# Reading a Binder Interface, One Mutant at a Time

The target is a PorT family protein from Hymenobacter.

Target sequence: MKRIFLSAMLLVGLAATASAQTPGSIGVKAGFNYSSIEGKNIDLDYRPGYSAGFFLNAPLTADGALSVQQEVSYSLKGSKAEKDGAKEDLRLGYIEAPLVIRYKKSNFFVEGGVQAGILVTTDYTLKFQDETFSTDKSSDLKLNTFDLGYVGGVGYQMGNGFQGGVRYSRSFIRIFNDNALLGGSKAANSAFQLYVGYSINGK

Starting binder sequence: DDDDDDDDEEERRYLKFQRRVLKFNLGYLEAFRFLVKNSDDDDGDLKSFFLRVIELMMEMIERMLRRVDEELEELE

The predicted pose of the binder on its target:
């Protein structure tokens, strides 16, 4: 796992040095997540989170109006709930790899695609009557290690290398394996993200 | 001509790297498509839509790969 991640970071670095002579872009992204877990008969609150990572954008047309963007990021998601004197906070940290197609007209763009993720951190807290139960083990909550979903969004790309946008993402597959704590059959991540990005090669 | 050879070699190196990245993107999409097709989800219309989106994404990348290969050939 660490060696694959280090190899990916090295490839991003090599692309940054090579792309100084091409129209593609490489950079960093950071964002705020506002996420919950949604499903039939599931009523959970949204919680704040964050994301940070790298992107590699390559043109798919000569004029650059269409492009493909591969990303790798850490993304904190999860949900909250407060009912009948109980407070729950579920934090789910993923390494995510979105792959989106971006269509740009003027400085505005729309984007869409898919993303795969691997759950790498878990933090669950339940407070009831001043008692606290917590676990950082995904097996205690029967959490699925993998996440597959879709992502869509819109944004604005400045000519100086900065960009910003909003995204929505949602899982195709359930977060919990069998016998989930939520009692629901199909609980999926649902996340809104507000992000900024900066191209290292000034695009 | 030493300067021209250095510039061509640098562009060739980048194009080969870009080709490798785009081939990885295709592999990623192939694996993703397989997993979606075999998932236990009831929303068949949404899945069908995104399976077509994935196939379109792959076609766009394959078209660009052909252009990258053509550009590499022109540098010879």
């Amino acid at each position: 796992m660490k060696r694959i991640f280090l190899s990916a970071m090295l490839l991003v670095g090599l692309a940054a040095t090579a792309s100084a002579q091409t129209p593609g872009s490489i950079g960093v992204k950071a964002g705020f997540n506002y996420s919950s877990i949604e499903g039939k008969n599931i009523d959970l609150d949204y919680r704040p989170g964050y994301s940070a990572g790298f992107f590699l954008n390559a043109p798919l047309t000569a004029d650059g109006a269409l492009s493909v963007q591969q990303e790798v990021s850490y993304s904190l998601k999860g949900s909250k709930a407060e009912k009948d004197g109980a407070k729950e906070d579920l934090r789910l940290g993923y390494i995510e790899a979105p792959l989106v197609i971006r269509y740009k007209k003027s400085n505005f763009f729309v984007e869409g695609g898919v993303q795969a993720g691997i759950l790498v951190t878990t933090d669950y807290t339940l407070k009831f009557q001043d008692e606290t139960f917590s676990t950082d083990k995904s097996s205690d909550l029967k959490l699925n290690t993998f996440d597959l979903g879709y992502v869509g969004g819109v944004g604005y790309q400045m000519g100086n290398g900065f960009q910003g946008g909003v995204r929505y993402s949602r899982s195709f597959i359930r977060i919990f394996n069998d016998n989930a704590l939520l009692g629901g059959s199909k609980a999926a991540n649902s996340a809104f993200q507000l992000y900024v990005g900066y191209s290292i090669n000034g695009k | 001509d030493d300067d021209d050879d250095d510039d061509d070699e640098e562009e060739r190196r980048y194009l080969k790297f870009q080709r490798r990245v785009l081939k990885f993107n295709l592999g990623y999409l192939e694996a993703f498509r397989f997993l979606v097709k075999n998932s236990d989800d009831d929303d068949g219309d949404l899945k069908s839509f995104f399976l077509r989106v994935i196939e379109l994404m792959m076609e766009m990348i394959e078209r660009m790969l052909r252009r990258v290969d053509e550009e590499l050939e022109e540098l010879e």

Every structure and every effect described here is computed, taken from predicted complexes judged at the binding interface, and none has been measured.

## 1. M57V + I61S

What happens when two nonpolar residues on the binder's helix 2 shrink, in the mutant M57V + I61S? Computed binding goes down sharply, so the starting design remains the incumbent. Its M57 packs against the target's I101 and G113, while V57 keeps only I101. I61 lightly contacts the target's L60 and V68, and S61 keeps just a light contact with L60. The pose shifts too, and the binder's M60 and M64 lose their packing on I101 and L60. Lost nonpolar contact is a likely reason, though the two substitutions cannot be separated.

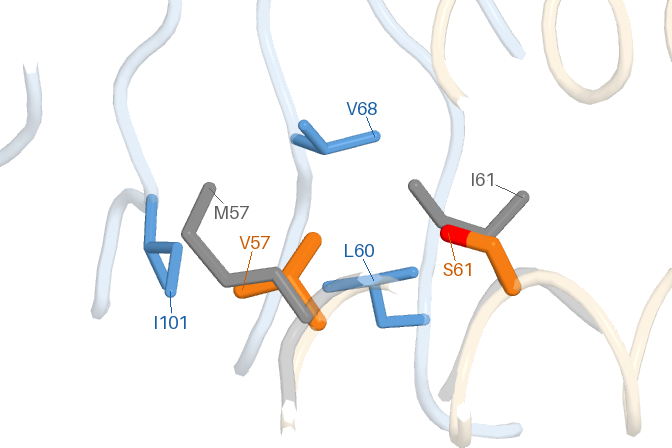
M57V and I61S, with the old binder laid onto the new pose: old side chains are gray, new ones orange, and the target's L60, V68 and I101 blue. These views use one predicted model apiece and draw its polar contacts as dashes; the description keeps to bonds found in a majority of the models.

## 2. D41N + L46E

Could polar changes help at the loop and the start of helix 2, in D41N + L46E? The modelled interface improves, and this mutant becomes the incumbent. D41 only grazes the target's F172 and K186, whereas N41 packs on F172 and hydrogen-bonds to its backbone. L46 has no steady contact; E46 packs on F172, hydrogen-bonds to Y150 and forms a salt bridge with K186. The pose shifts, costing the binder's F32 its contact with F172 but bringing K47 onto F172 and F50 onto V114. A negative side chain near the positive K186 probably helps, although the substitutions arrive together.

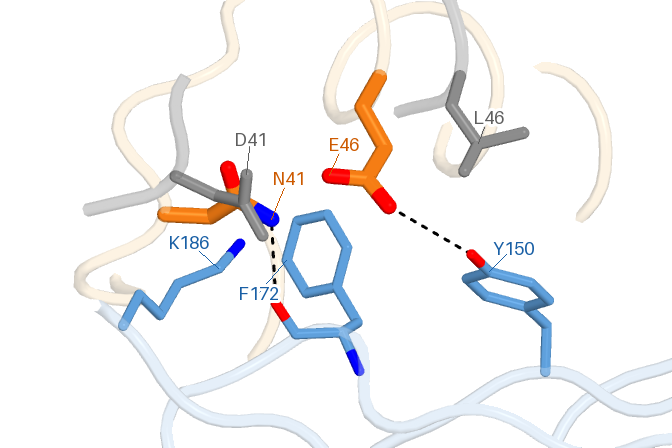
L46E and D41N beside the target's Y150, F172 and K186.

## 3. F32I + I54A

Does the binder need bulk at F32 on helix 1 and I54 on helix 2, or will F32I + I54A do? The prediction barely moves, and the incumbent stays. F32 packs on the target's V114, Q115, A116 and L148, while I32 keeps only A116. I54 packs on V114, and A54 touches nothing steadily. Elsewhere, the binder's F49 gains packing on Y150, and M57 gains V100 and V114. These new contacts may offset the lost ones.

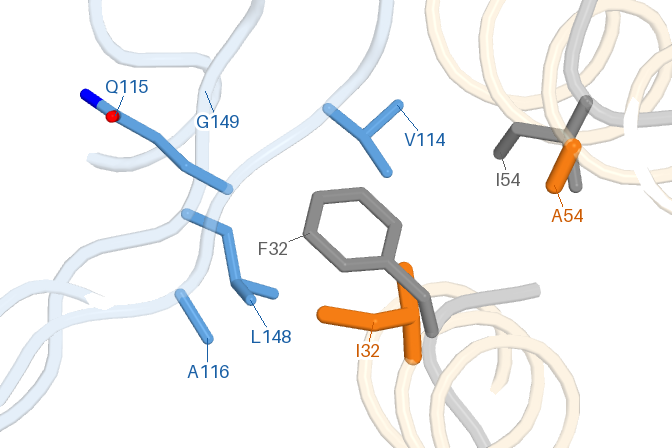
F32I and I54A near the target's V114, Q115, A116, L148 and G149.

## 4. F32Y + L35V + M57L

What if F32 gains a hydroxyl while two other nonpolar residues change shape, in F32Y + L35V + M57L? This is predicted to destabilize the complex strongly, and the incumbent stays. Y32 keeps all of F32's packing and adds hydrogen bonds to the backbone of the target's Q115 and G149. V35 still packs on L148, as L35 does. L57, however, keeps I101 and loses M57's contacts with L99 and G113. The pose shifts, and the binder's L29, E46 and Y14 lose L99, F172 and T22, while M64 gains L66. The extra hydrogen bonds apparently do not make up for these losses, but no single substitution can be blamed.

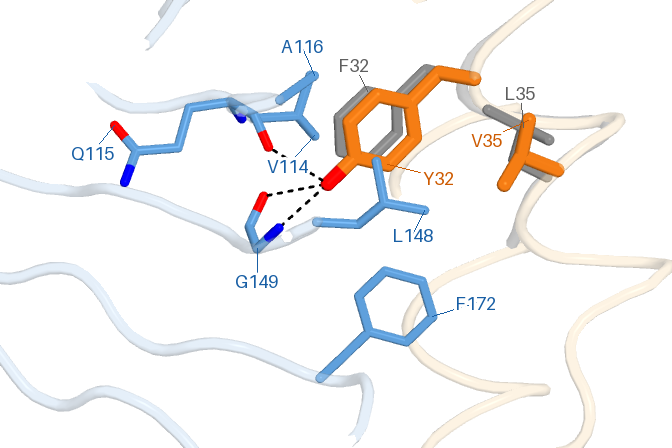
F32Y and L35V near the target's V114, Q115, A116, L148, G149 and F172.

## 5. Q18W + L22W

Would large aromatic rings on helix 1 cover more of the target, as in Q18W + L22W? The mutant comes out behind in the prediction, and the incumbent is kept. Yet contacts grow at both positions. Q18 only grazes the target's P59, while W18 packs on G24 and A58. L22 lightly meets L60 and V68, while W22 packs on both and on A58. The one listed loss is the binder's Y14 packing on T22. The contacts do not explain the decline.

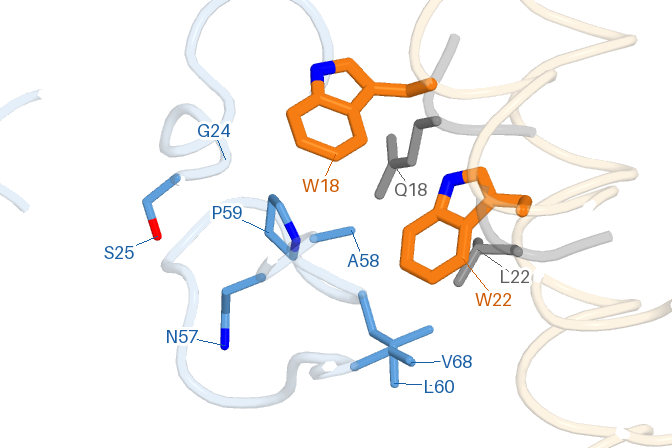
Q18W and L22W among the target's G24, S25, N57, A58, P59, L60 and V68.

## 6. L22I + K47R

How much can two conservative swaps matter, one on each helix, in L22I + K47R? The predicted effect is negative, so the incumbent holds. R47 packs on the target's F172 just as K47 does. I22 loses the light contacts that L22 makes with L60 and V68. That difference makes L22I the likelier source of the drop, but this mutant alone does not prove it.

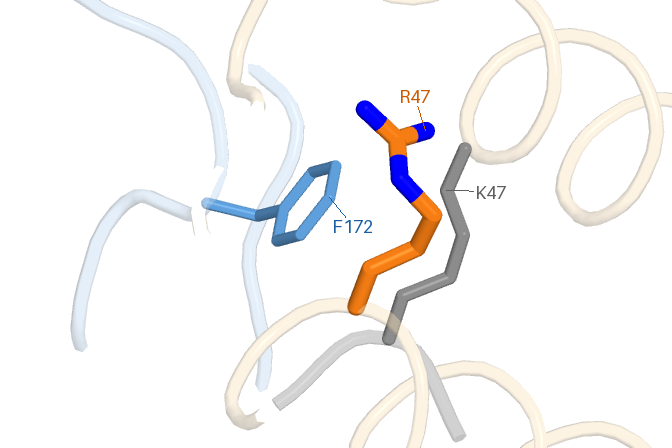
K47R beside the target's F172.

## 7. F50T + M57Y + I61K

Can helix 2 take on more polar character, in F50T + M57Y + I61K? Computed binding falls by a large margin, and the incumbent stays. T50 hydrogen-bonds to the target's Y150 and still packs on Y150 and F172, but loses F50's contacts with V114 and G149. Y57 keeps I101 and G113 and hydrogen-bonds to the backbone of I101 and G112, yet loses L99. K61 packs on I101, where I61 only grazes L60 and V68. Elsewhere, the binder's N41 and E46 lose their packing on F172, and Y14 loses T22, although F17 gains G24 and A58 and F32 gains F172. Threonine's smaller size may contribute, but the three changes are not separated.

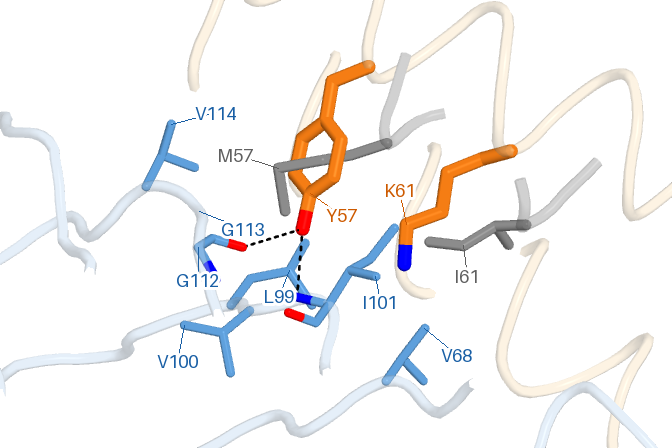
M57Y and I61K near the target's V68, L99, V100, I101, G112, G113 and V114.

## 8. F17M + N25L + E46P

What becomes of the interface when both helices change, in F17M + N25L + E46P? The modelled interface deteriorates badly, and the incumbent stays. In the incumbent, F17 has no steady contact, N25 packs on the target's L99, and E46 packs on F172, hydrogen-bonds to Y150 and pairs with K186. The mutant has no reliably predicted placement, so its contacts cannot be compared. Proline has no charge with which to replace E46's salt bridge, which may be part of the problem.

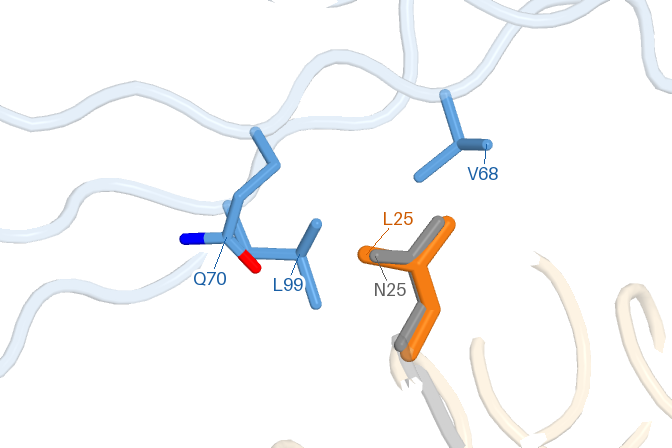
N25L near the target's V68, Q70 and L99, with the mutant laid onto the earlier design's pose.

## 9. F32I + N41D

Does it matter if F32 loses its ring while the loop's N41 becomes acidic, in F32I + N41D? Hardly at all: the two designs come out level in the prediction, and the incumbent stays. I32 keeps F32's packing on the target's A116 and L148 but loses V114 and Q115. D41 gives up N41's packing on F172 and its hydrogen bond to that residue's backbone, leaving glancing contacts with F172, I173 and K186. The binder's M57 gains V100 and V114, which may compensate.

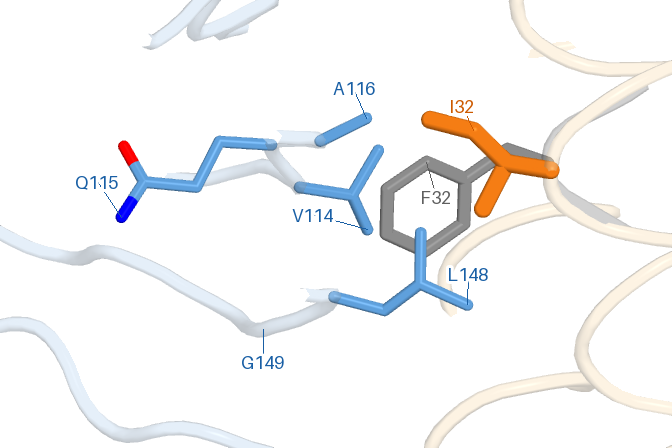
F32I near the target's V114, Q115, A116, L148 and G149.

## 10. F17A + Y28F + D42S

Is the hydroxyl of Y28, midway along helix 1, needed when F17 and the loop's D42 change as well, in F17A + Y28F + D42S? The predicted effect is close to neutral, and the incumbent is retained. F28 loses Y28's hydrogen bonds to the backbone of the target's A97 and A116 and its packing on A116, but keeps A97 and L99 and adds Q70. A17 packs on Q21, where F17 has no steady contact, and position 42 has none either way. The pose shifts: the binder's Y14, K47 and F50 lose T22, F172 and V114, while Q18 gains P23 and F32 gains F172. Keeping an aromatic ring at position 28 may soften the loss of the hydrogen bonds.

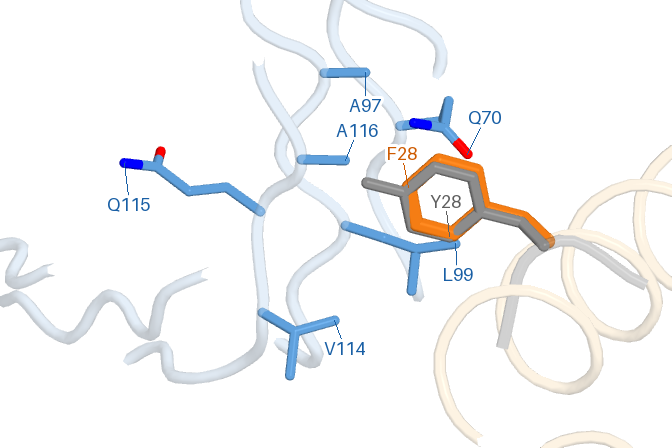
Y28F near the target's Q70, A97, L99, V114, Q115 and A116.

## 11. Y14A + N25L

What if two polar side chains on helix 1 give way to nonpolar ones, in Y14A + N25L? This mutant is predicted to destabilize the complex heavily, and the incumbent stays. There, Y14 packs on the target's T22 and P23, and N25 packs on L99. The mutant again lacks a trustworthy predicted placement, so the contacts cannot say which substitution does the damage.

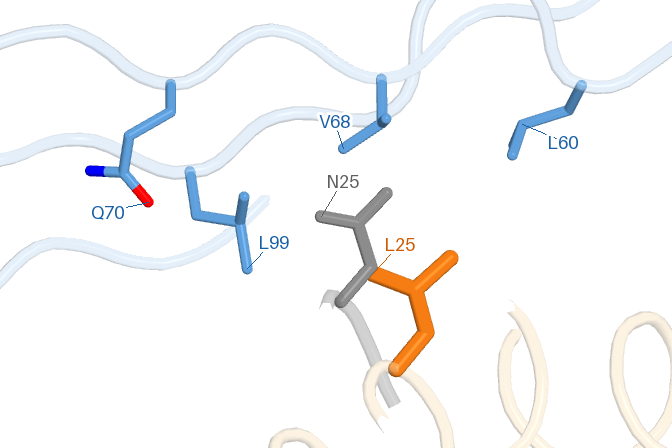
N25L near the target's L60, V68, Q70 and L99.

## 12. K47R + M64A

What does helix 2 gain or lose when one basic residue replaces another and a methionine shrinks, in K47R + M64A? Computed binding goes up, and the mutant takes over as the incumbent. R47 packs on the target's F172, as K47 does, and A64 packs on L60, as M64 does. With the listed contacts unchanged, they offer no explanation for the gain.

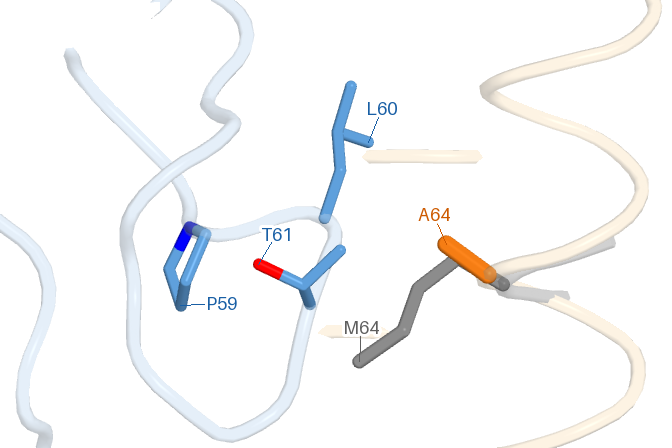
M64A near the target's P59, L60 and T61.

## 13. Q18L + R67Q

Are the polar contacts near the far ends of the interface essential, or can Q18L + R67Q do without them? The prediction shows almost no change, so the incumbent remains. Q18 hydrogen-bonds to the backbone of the target's P59, while L18 only grazes A58 and P59. R67 hydrogen-bonds to the backbone of L60 and packs on T61; Q67 has no steady contact. The binder's N25 loses V68, but S39 gains F172 and I61 gains L60 and I101. Those gains may balance the lost hydrogen bonds.

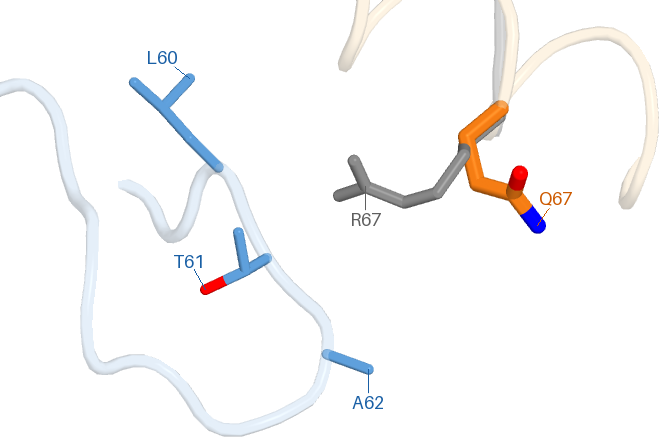
R67Q near the target's L60, T61 and A62.

## 14. V21G + Y28R + E46P

How does the complex respond to a lost side chain, a new positive charge and a proline, in V21G + Y28R + E46P? It comes out far behind in the prediction, and the incumbent stays. There, V21 packs on the target's L56, Y28 packs on A97 and L99 and hydrogen-bonds to the backbone of A97 and A116, and E46 engages Y150, F172 and K186. No dependable placement is predicted for the mutant. A charged R28 is probably a poor match for the nonpolar A97 and L99, but its share of the loss is unknown.

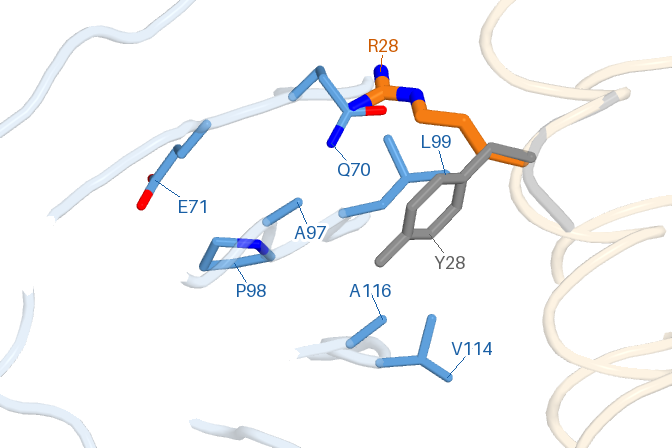
Y28R near the target's Q70, E71, A97, P98, L99, V114 and A116, with the mutant laid onto the earlier design's pose.

## 15. E10Q + Y14M

Does the start of helix 1 need its charge and its aromatic ring, or does E10Q + Y14M serve as well? Computed binding stays about where it is, and so does the incumbent. Position 10 has no steady contact before or after. Y14 packs on the target's T22 and P23, while M14 only grazes Q21. The contacts at Y14 therefore seem to contribute little here.

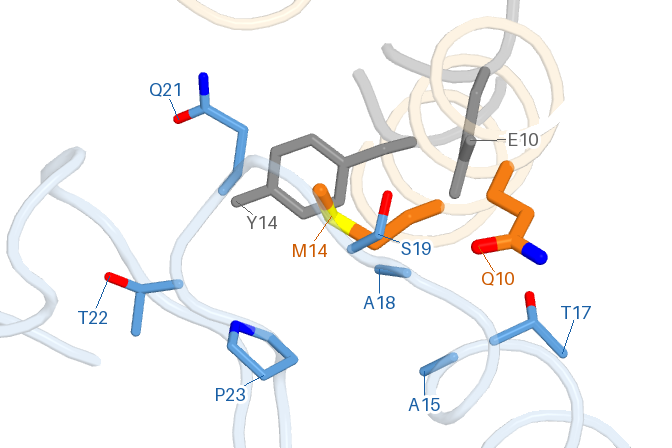
Y14M and E10Q near the target's A15, T17, A18, S19, Q21, T22 and P23.

## 16. Q18L + F24S + F50M

What if helix 1 swaps a polar residue for a nonpolar one and an aromatic for a serine, while helix 2 trades a ring for a flexible chain, in Q18L + F24S + F50M? The mutant is predicted to stabilize the complex and becomes the incumbent. L18 gives up Q18's hydrogen bond to the backbone of the target's P59 and grazes P23, A58 and P59. S24 leaves Q70, where F24 packs, to pack on L11 and hydrogen-bond to S7. M50 keeps F50's contacts with G149, Y150 and F172 but loses V114. The binder's F17, V21 and Y28 gain P23, L11 and I4, while Y14 loses T22. Serine's polar match with S7 may help, though the credit is shared.

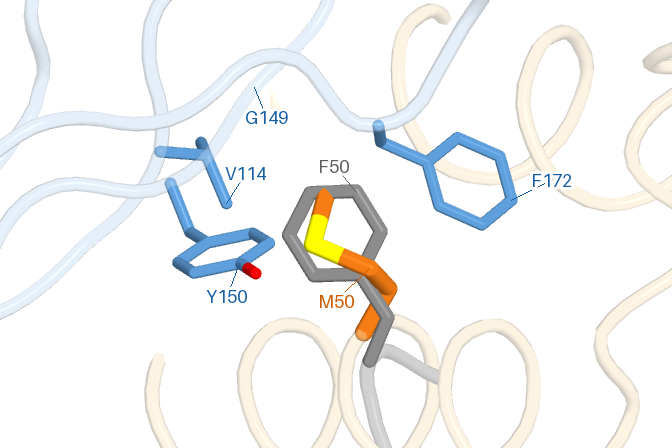
F50M near the target's V114, G149, Y150 and F172.

## 17. N25K + Y28F + E46I

Can the middle of helix 1 and the start of helix 2 change together, in N25K + Y28F + E46I? The modelled interface deteriorates severely, and the incumbent stands. K25 still packs on the target's V68 and L99. F28 keeps L99 but loses Y28's packing on I4, Q70 and A97 and its hydrogen bonds to the backbone of A97 and A116. I46 still packs on F172 but loses E46's packing on Y150 and its hydrogen bond there. The pose shifts, and the binder's V21 loses L11 and L56 while F32 loses I4. Lost polar bonds are a plausible reason, but the substitutions are not separated.

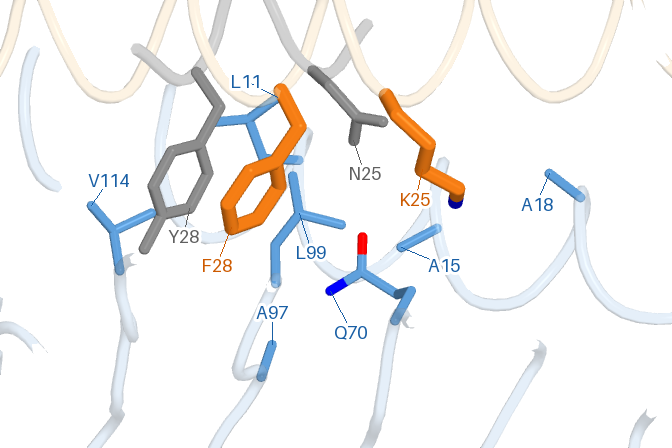
Y28F and N25K near the target's L11, A15, A18, Q70, A97, L99 and V114.

## The best design

The overall best is the mutant from section 16. It carries Q18L, F24S, D41N, L46E, K47R, F50M and M64A, and its computed binding is far better than the starting design's.

Final binder sequence: DDDDDDDDEEERRYLKFLRRVLKSNLGYLEAFRFLVKNSDNDDGDERSFMLRVIELMMEMIERALRRVDEELEELE

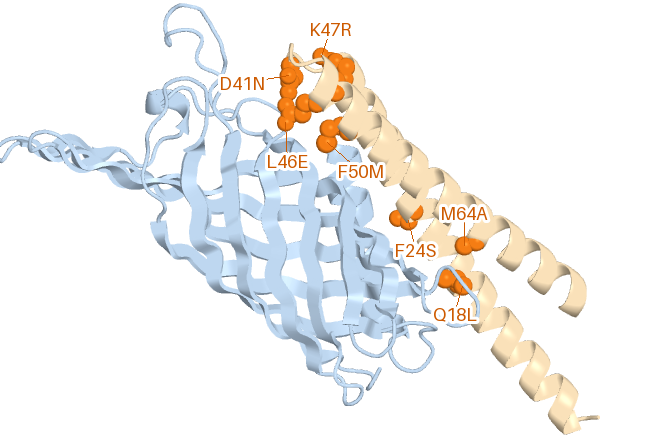
The whole final complex, with the target pale blue, the binder pale orange, and the side chains that differ from the start shown as orange spheres.

## What this target wants from a binder

The predictions favor a mostly nonpolar binder surface with a few well-placed polar groups. On helix 2, M57 packs on the target's L99, V100, I101 and G113. Valine, leucine and tyrosine there all appear in mutants that fall far behind, always with other changes, so keeping methionine is the cautious choice. At position 50, methionine serves well against G149, Y150 and F172, while threonine appears only in a losing combination.

Position 46 favors glutamate, which hydrogen-bonds to Y150 in the final model. Its earlier salt bridge with K186 is no longer listed there. Proline and isoleucine both accompany large losses. N41 bonds to the backbone of F172, but aspartate is tolerated alongside F32I, so that bond may matter less.

On helix 1, Y28 joins ring packing to hydrogen bonds with the backbone of A97 and A116. Phenylalanine is tolerated in one combination but not in another, and arginine appears only in a failing one. N25 is best left alone, since leucine and lysine there always accompany large losses. Serine at position 24 suits S7. F32 accepts isoleucine in two near-neutral mutants, so its full ring seems dispensable.

What to avoid, then, is proline at 46, charge at 28, and the assumption that more contact means better binding: tryptophans at 18 and 22 add contacts yet lose ground in the prediction. Since most substitutions were tried in company, these remain leanings, not rules.